Side-chain requirements of a minibinder against a Devosia peptide methionine sulfoxide reductase

A binder for this site has to cover exposed aromatic and aliphatic side chains while also satisfying the charged and hydroxyl groups that lie among them. The target is peptide methionine sulfoxide reductase from an unclassified Devosia, and the site consists of β-strands and their adjoining loops. All structures and outcomes described here are computed, and none rests on a binding measurement.

Target sequence: MDTSPSAVWSALSRWPLGYFTATYSGRRYGVTRTVLTAGRSMKLWAEELGGNDRISLNIYAPPSGDPTLKPCEMPIDKVTAFVLGARPEPSAAPPR

Starting binder, 88 residues: MQVFAHVYEANGEMYVNVLVIDKDNMMIERYDKDGKLVKVLKPSDKFKVKPKRVGDKLKIKVKAKDGRVVDLPVPVNKFDVRVKEVVN

Computed backbone of the complex, before any changes:
């Protein structure tokens, strides 16, 4: 299993922008993804609904070279496992 | 500025998460159905959130430091409600 920052960037790039929910390890999370710096950086925040788990990270993709993953006050393995293992849920609101 | 509200059930209780996203600023707070603050998940000094229960809705007013205002009515008589408002 590829656990590199490039794999994390690729997975995040397929996720919705703004707020959505996801499942991870049988638990439901509220997830927020924002994109900054003309698309070359992302911020992710997730919090367990009804629990105490949290995920916080920034990731940067320079014009050349590999992305740099920056966890926020938590282990890099934790945020990596979340991004690669979580599954976004379908939206409860109709598409419009 | 984007304001999201998500009404959900956990452990037999109804909660409302309020998320404010504006460029690189983010604030996330959890309230109960009556508008009482339960937990600050991600603090910010850039926004103020003032929820008020009116009937079957929680009326959420968000004020940014630069004067922008969002007033977002949120039904709290059902679960899995997601609402969003944007102001530029």
């Amino acid at each position: 299993m590829d656990t590199s920052p490039s794999a994390v960037w690729s997975a995040l790039s397929r996720w919705p922008l703004g707020y959505f929910t996801a499942t991870y390890s049988g638990r439901r999370y509220g997830v927020t993804r924002t994109v900054l710096t003309a698309g070359r950086s992302m911020k992710l925040w997730a919090e367990e609904l009804g629990g105490n788990d949290r995920i916080s990270l920034n990731i940067y993709a320079p014009p050349s070279g590999d992305p740099t993953l920056k966890p926020c006050e938590m282990p890099i393995d934790k945020v990596t496992a979340f991004v690669l293992g979580a599954r976004p849920e379908p939206s409860a609101a109709p598409p419009r | 500025m984007q304001v999201f509200a998500h009404v959900y059930e956990a452990n037999g209780e109804m909660y409302v998460n309020v998320l404010v996203i504006d460029k690189d600023n983010m604030m996330i707070e959890r309230y109960d159905k009556d508008g009482k603050l339960v937990k600050v998940l991600k603090p910010s000094d850039k926004f103020k959130v003032k929820p008020k229960r009116v009937g079957d809705k929680l009326k959420i007013k968000v004020k940014a430091k630069d004067g922008r205002v969002v007033d977002l009515p949120v039904p709290v008589n059902k679960f899995d409600v997601r609402v969003k408002e944007v102001v530029n």

Each mutant is made from the best design so far, called the template, and is compared with it. The starting binder is the first template.

1. The first mutant changes asparagine 17 to leucine and lysine 23 to isoleucine. Asn17, on binder strand 2, forms a hydrogen bond to target Glu47, while the loop residue Lys23 only grazes target Leu36. The pair greatly weakens predicted affinity for the target and is not kept. The mutant has no reliably modelled binding position, so its contacts cannot be read. Leucine cannot donate a side-chain hydrogen bond to a carboxylate, which is a plausible cause, although this mutant does not separate the two edits.

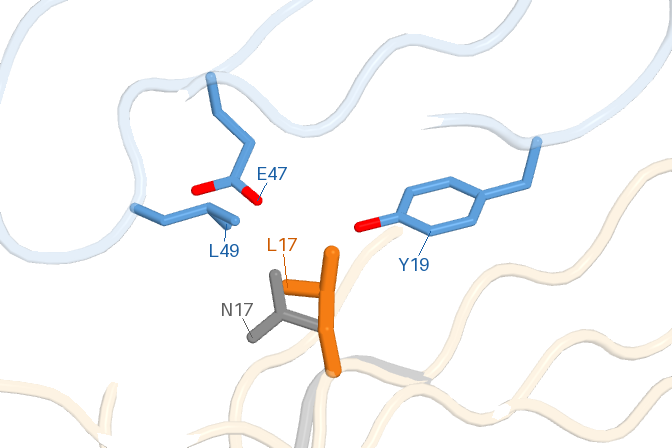
Asparagine 17 to leucine, overlaid on the template's pose, with the old side chain in gray, the new one in orange and target Tyr19, Glu47 and Leu49 in blue. Only one of the repeated predictions is pictured each time, with dashes for its possible hydrogen bonds; the description keeps to bonds found in a majority of the models.

2. Tyrosine 8 to phenylalanine is combined with isoleucine 21 to threonine. Tyr8, on binder strand 1, rests against target Leu49, and Ile21, on strand 2, covers target Thr32 and Thr34. With these swapped in, the design ends up a much weaker binder in the prediction, and the template stands. No dependable complex emerges. One edit removes a ring hydroxyl and the other makes a nonpolar contact smaller and more polar, so either could be responsible.

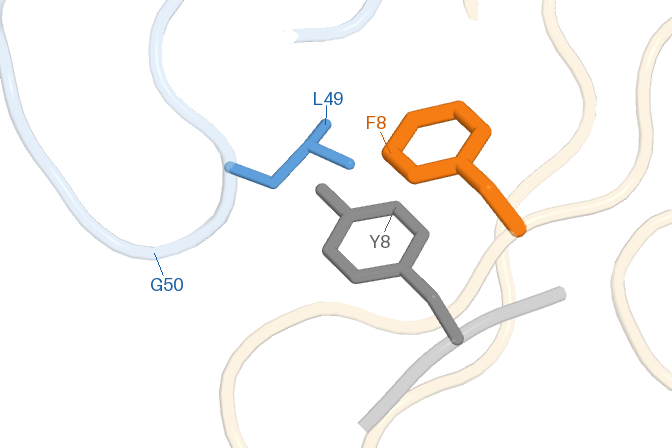
Tyrosine 8 to phenylalanine, with target Leu49 and Gly50.

3. This mutant changes isoleucine 21 to phenylalanine and aspartate 24 to phenylalanine. Binder Ile21 lies on target Thr32 and Thr34, and Asp24 reaches target Leu36 from a loop. The mutant's predicted affinity appears about the same as that of the template, which is retained. Phe21 keeps the threonine contacts and adds target Lys43, which Phe24 only brushes. The binder also shifts: its Gln2 gains a hydrogen bond to target Thr34, its Phe4 meets target Thr32, and its Leu19 meets target Trp45. In exchange, binder Phe4, Tyr8 and Asn11 lose their respective contacts with target Tyr19, Leu49 and Gly50. The gains and losses may roughly cancel.

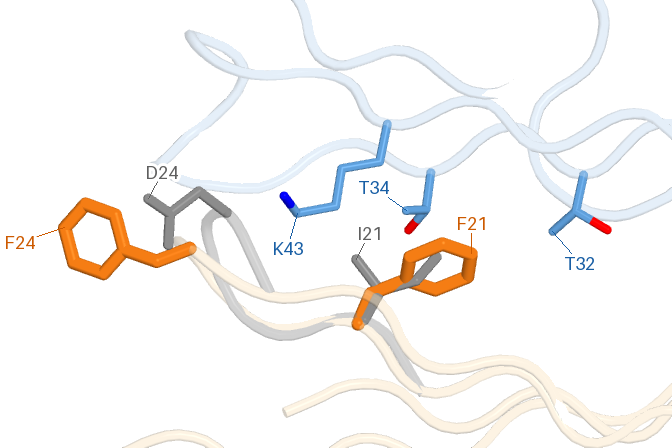
Isoleucine 21 to phenylalanine and aspartate 24 to phenylalanine, with the template overlaid on the new pose beside target Thr32, Thr34 and Lys43.

4. Asparagine 17 to leucine is now made alone, replacing the binder amide that bonds to target Glu47. Against the template, the mutant is computed to be far worse, and it is set aside. It cannot be placed on the target with confidence. This edit is therefore sufficient for a loss like that of the first mutant. Leucine is close to asparagine in size, which suggests that the position needs a polar partner for the carboxylate.

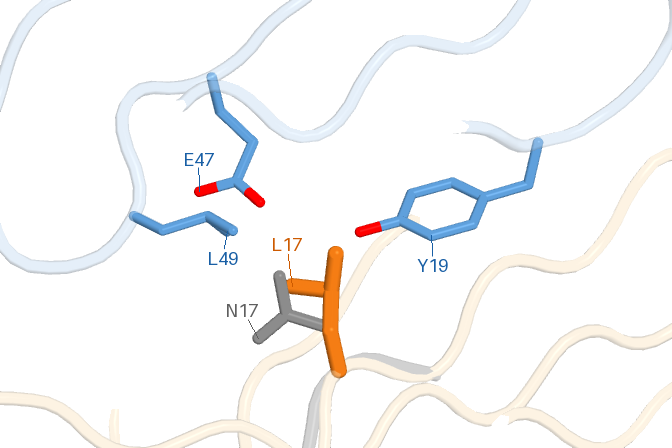
Asparagine 17 to leucine as a single edit, overlaid on the template's pose near target Tyr19, Glu47 and Leu49.

5. Leucine 19 to phenylalanine and isoleucine 21 to alanine both fall on binder strand 2. Leu19 contacts target Tyr19, and Ile21 contacts target Thr32 and Thr34. With these edits, predicted binding weakens sharply, and neither is carried forward. The model gives no trustworthy arrangement of the two chains. Phenylalanine may crowd the target tyrosine, and alanine may leave the threonines uncovered, but the two effects cannot be told apart.

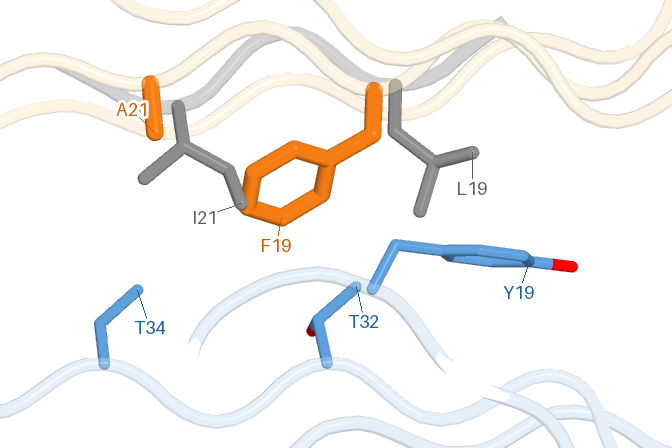
Leucine 19 to phenylalanine and isoleucine 21 to alanine, with target Tyr19, Thr32 and Thr34.

6. Arginine 30 to methionine alters a residue on binder strand 3 that forms a salt bridge with target Glu47. The edit severely weakens computed affinity, leaving the template in place. The mutant's binding position is uncertain. Methionine retains a long, flexible chain but has no charge, so the loss may reflect poorer electrostatic matching near the glutamate. The comparison does not establish that the direct salt bridge itself is required.

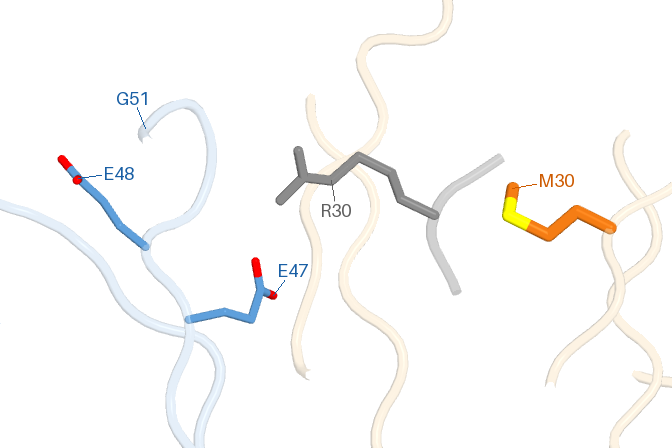
Arginine 30 to methionine, overlaid on the template's pose, with target Glu47, Glu48 and Gly51.

7. The edit is arginine 82 to serine, on binder strand 8. Arg82 lies against target Thr21 and hydrogen bonds to it, but also sits near the like charge of target Arg28. Swapping in serine yields a far weaker predicted binder, which is not kept. No well-defined complex is obtained. Serine removes the charge repulsion along with most of the side chain, and the lost packing surface probably outweighs that relief.

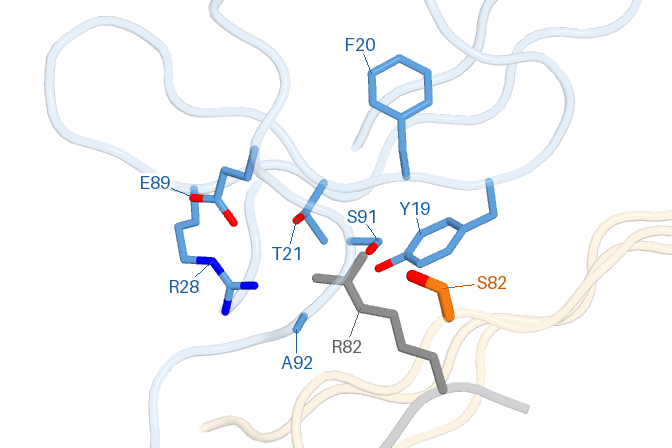
Arginine 82 to serine, with target residues including Tyr19, Thr21 and Arg28.

8. Tyrosine 8 to isoleucine replaces the ring on binder strand 1 that leans on target Leu49. The mutant's modelled affinity appears much lower than the template's, and the edit is dropped. Its contacts are too uncertain to assign. Although isoleucine is a reasonable partner for leucine in general, its shorter, branched side chain may not reach this target loop as the tyrosine does.

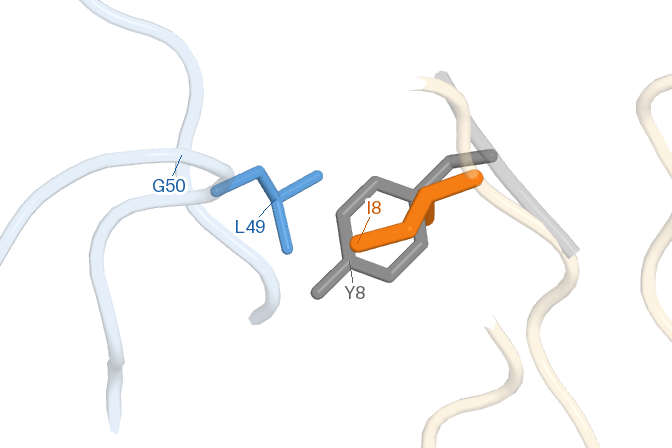
Tyrosine 8 to isoleucine, overlaid on the template's pose, with target Leu49 and Gly50.

9. Aspartate 80 to asparagine changes the residue on binder strand 8 that forms a salt bridge with target Arg28. Relative to the template, the prediction is far worse, so aspartate stays. The model does not settle on a binding position. Because the amide nearly matches the carboxylate in size and shape, the result points to the negative charge as the useful property here.

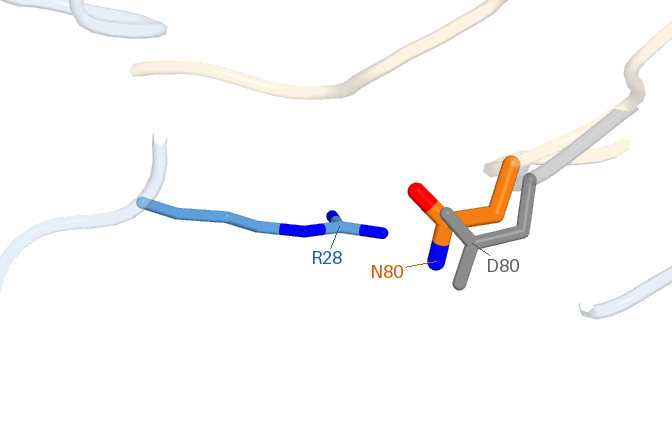
Aspartate 80 to asparagine, overlaid on the template's pose, with target Arg28.

10. Phenylalanine 4 to tyrosine adds a hydroxyl to the ring on binder strand 1 that covers target Gly18 and Tyr19. With this edit, predicted binding improves, and the mutant becomes the template. Tyr4 touches the same target residues, and no new hydrogen bond to the target is seen, so the contacts do not explain the gain. A more polar ring tip may simply suit a partly exposed position.

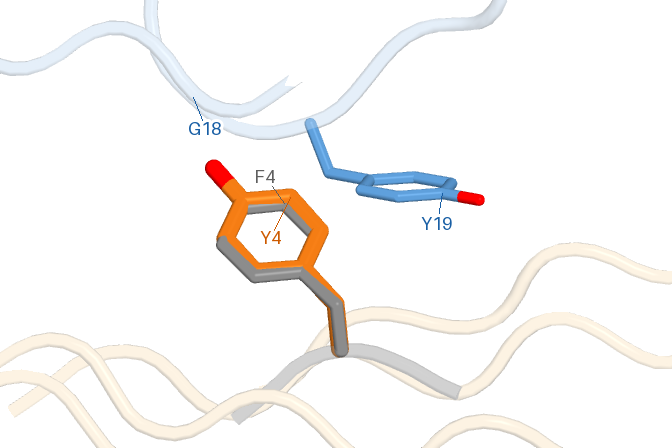
Phenylalanine 4 to tyrosine, with target Gly18 and Tyr19.

11. Tyrosine 8 to isoleucine is made on the template that now carries Tyr4, where binder Tyr8 still meets target Leu49. The edit greatly weakens predicted affinity and is discarded. As before, no credible complex results. The same loss in two backgrounds supports the inference that hydrophobicity alone is insufficient at position 8, and that the reach, ring or hydroxyl of tyrosine matters.

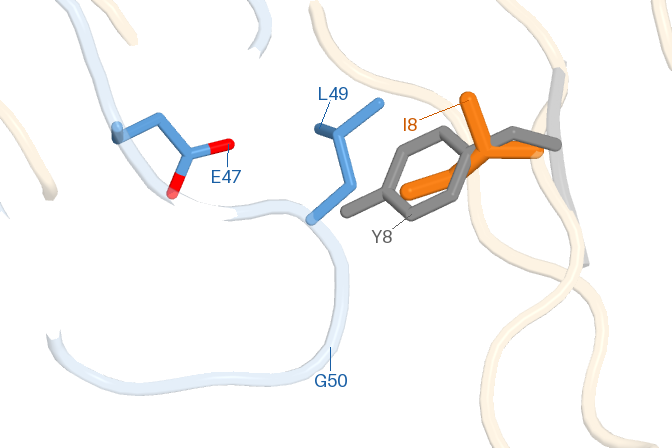
Tyrosine 8 to isoleucine, overlaid on the pose of the Tyr4 template, with target Glu47, Leu49 and Gly50.

12. Leucine 19 to glycine removes the side chain on binder strand 2 that sits against target Tyr19. With glycine swapped in, the design is expected to bind far more weakly, and the template is unchanged. The mutant has no dependable placement on the target. Glycine probably leaves a gap beside the tyrosine ring, and its flexible backbone may also destabilize the strand.

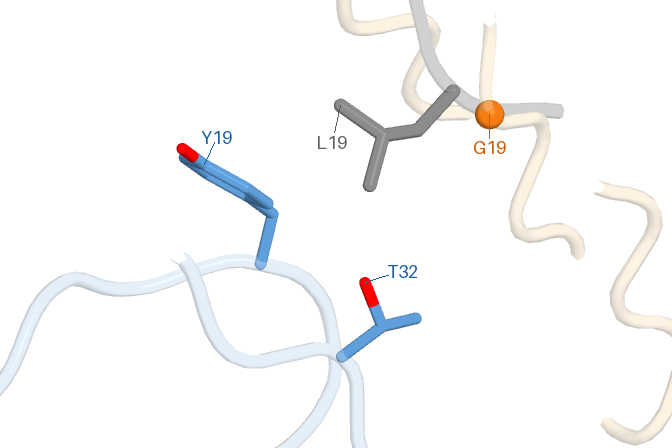
Leucine 19 to glycine, with target Tyr19 and Thr32.

13. Aspartate 80 to glutamine puts a longer, neutral side chain in place of the binder's salt-bridge partner for target Arg28. Compared with the template, the mutant appears to have far lower predicted affinity, and it is not adopted. Its interface cannot be modelled reliably. Asparagine and glutamine can both accept hydrogen bonds from arginine, yet neither substitutes for aspartate, which strengthens the case for a charge pair.

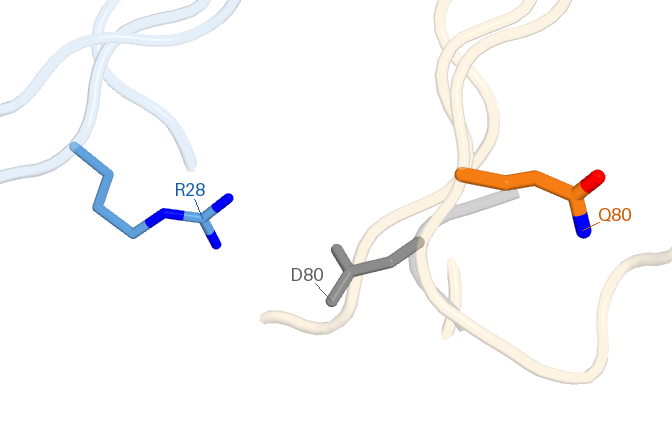
Aspartate 80 to glutamine, with target Arg28.

14. Histidine 6 to serine is paired with leucine 41 to tyrosine. His6, on binder strand 1, both touches and hydrogen bonds to target Tyr19, while Leu41, on strand 4, lies along target Glu47. Set against the template, the mutant is computed to be much worse, and both edits are dropped. No clear binding mode is found. Serine is probably too short to do both jobs of the imidazole, and tyrosine may be too bulky beside the glutamate, but neither edit is tested alone.

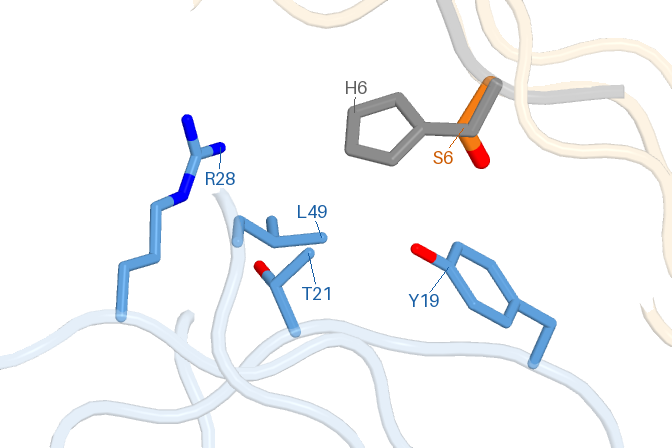
Histidine 6 to serine, overlaid on the template's pose, with target Tyr19, Thr21, Arg28 and Leu49.

15. Arginine 82 to isoleucine replaces the binder side chain that bonds to target Thr21 and approaches the positive charge of target Arg28. With isoleucine, modelled binding improves, and this mutant, carrying Tyr4 and Ile82, becomes the template. Ile82 gives up the threonine contacts and rests on target Tyr19 instead. Serine also removes the like charge but fares badly, so the likely advantage is relief of repulsion combined with enough nonpolar bulk to meet the ring. The preference of isoleucine for β-strands may help as well.

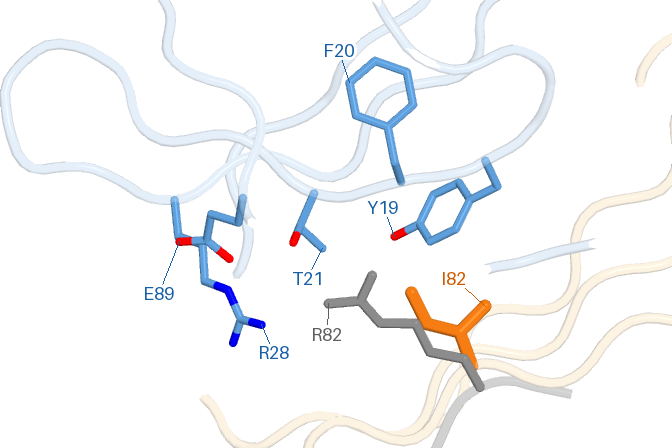
Arginine 82 to isoleucine, with target residues including Tyr19, Thr21 and Arg28.

16. This mutant changes asparagine 11 to glutamine and isoleucine 82 to phenylalanine. Asn11, in a binder loop, hydrogen bonds to the backbone of target Gly50, and Ile82 contacts target Tyr19. Together the edits sharply weaken predicted affinity, so the template is kept. The binder adopts a different pose, in which neither new residue makes a steady contact with the target. Each edit enlarges a side chain while preserving its general chemistry, which suggests a tight geometric requirement at one or both positions.

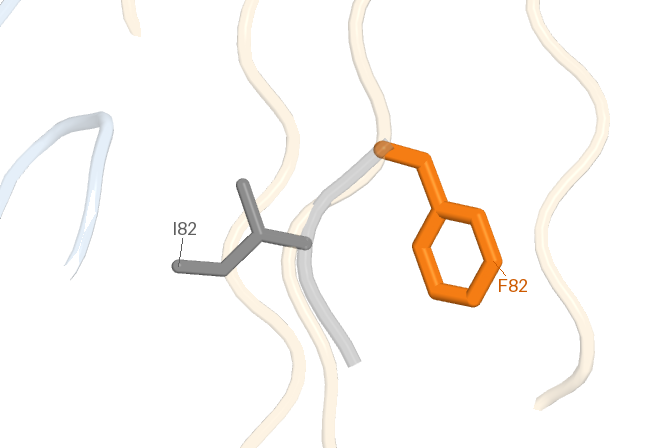
Isoleucine 82 to phenylalanine, with the template overlaid on the mutant's pose and no target residue near enough to draw.

17. Alanine 10 to tryptophan places a large ring on binder strand 1, where the alanine only skims target Leu49 and Gly50. Swapping it in leaves a much weaker binder by prediction, and alanine is retained. The position of the mutant on the target is unresolved. The indole may not fit against this target loop and could disturb the nearby contacts of binder Tyr8 and Asn11. A light contact does not necessarily indicate spare room.

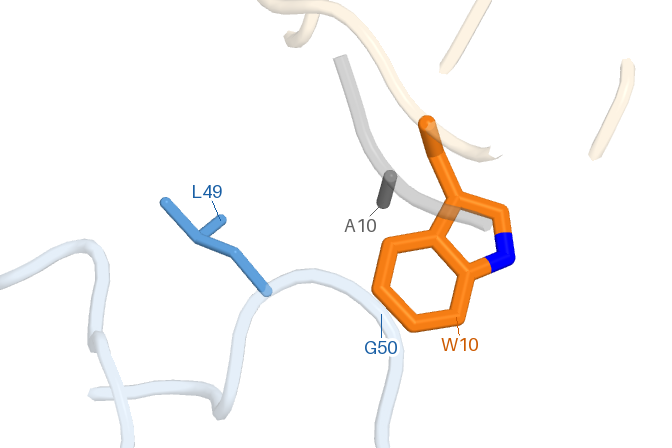
Alanine 10 to tryptophan, overlaid on the template's pose, with target Leu49 and Gly50.

18. Leucine 19 to valine is combined with lysine 84 to arginine. Binder Leu19 lies against target Tyr19, whereas Lys84, on strand 8, has no persistent target contact. With the pair, predicted binding improves, and both edits enter the template. Val19 keeps the tyrosine contact, and Arg84 likewise has no steady partner on the target. Elsewhere, binder Met26 gains a contact with target Trp45, and binder Arg30 loses its salt bridge to target Glu47. Valine favors strands and, unlike glycine, still offers a nonpolar surface, so it may let the sheet sit better. The gain cannot be assigned to either edit alone.

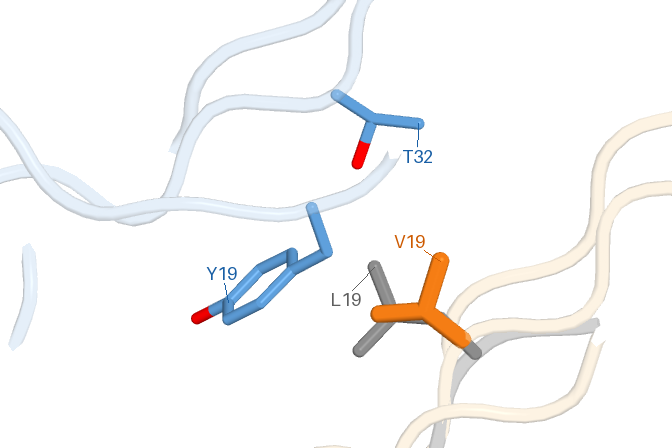
Leucine 19 to valine, with target Tyr19 and Thr32.

The best design overall is mutant 18, which carries phenylalanine 4 to tyrosine, leucine 19 to valine, arginine 82 to isoleucine and lysine 84 to arginine. It is predicted to bind far better than the starting binder, and its interface is modelled with confidence.

Final binder sequence: MQVYAHVYEANGEMYVNVVVIDKDNMMIERYDKDGKLVKVLKPSDKFKVKPKRVGDKLKIKVKAKDGRVVDLPVPVNKFDVIVREVVN

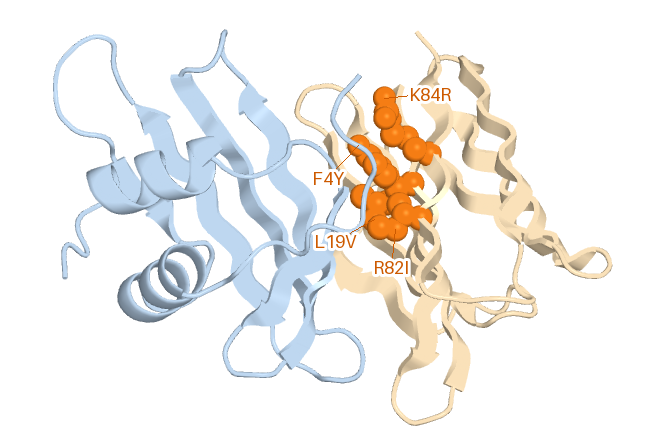
The whole final complex, with the target in pale blue, the binder in pale orange and the side chains that differ from the start as orange spheres.

The predictions favor a binder that surrounds target Tyr19 with closely fitted side chains: tyrosine at position 4, a hydrogen-bonding histidine at 6, and branched aliphatic residues at 19 and 82. Nonpolar contact continues across the sheet, where binder Ile21 covers target Gly18, Thr32 and Thr34, and binder Met26, Ile28 and Lys42 meet target Trp45. At the target loop containing Leu49 and Gly50, the favored arrangement is binder Tyr8, a small residue at 10, and Asn11 bonded to the target backbone.

For the target's charged groups, the predictions favor complementary partners. Target Arg28 is best matched by a carboxylate at binder position 80, with an uncharged, medium-sized residue at 82. Target Glu47 is best matched by a hydrogen-bond donor at 17, with arginine retained at 30 even though its salt bridge is absent from the final model. The changes to avoid are neutralizing Asp80, making position 17 or 30 nonpolar, cutting position 19 or 82 down to a very small residue, and placing isoleucine at 8 or tryptophan at 10. Aromatic replacements at 19, 21, 24, 41 and 82 appear only in paired edits, and none of those mutants improves predicted binding.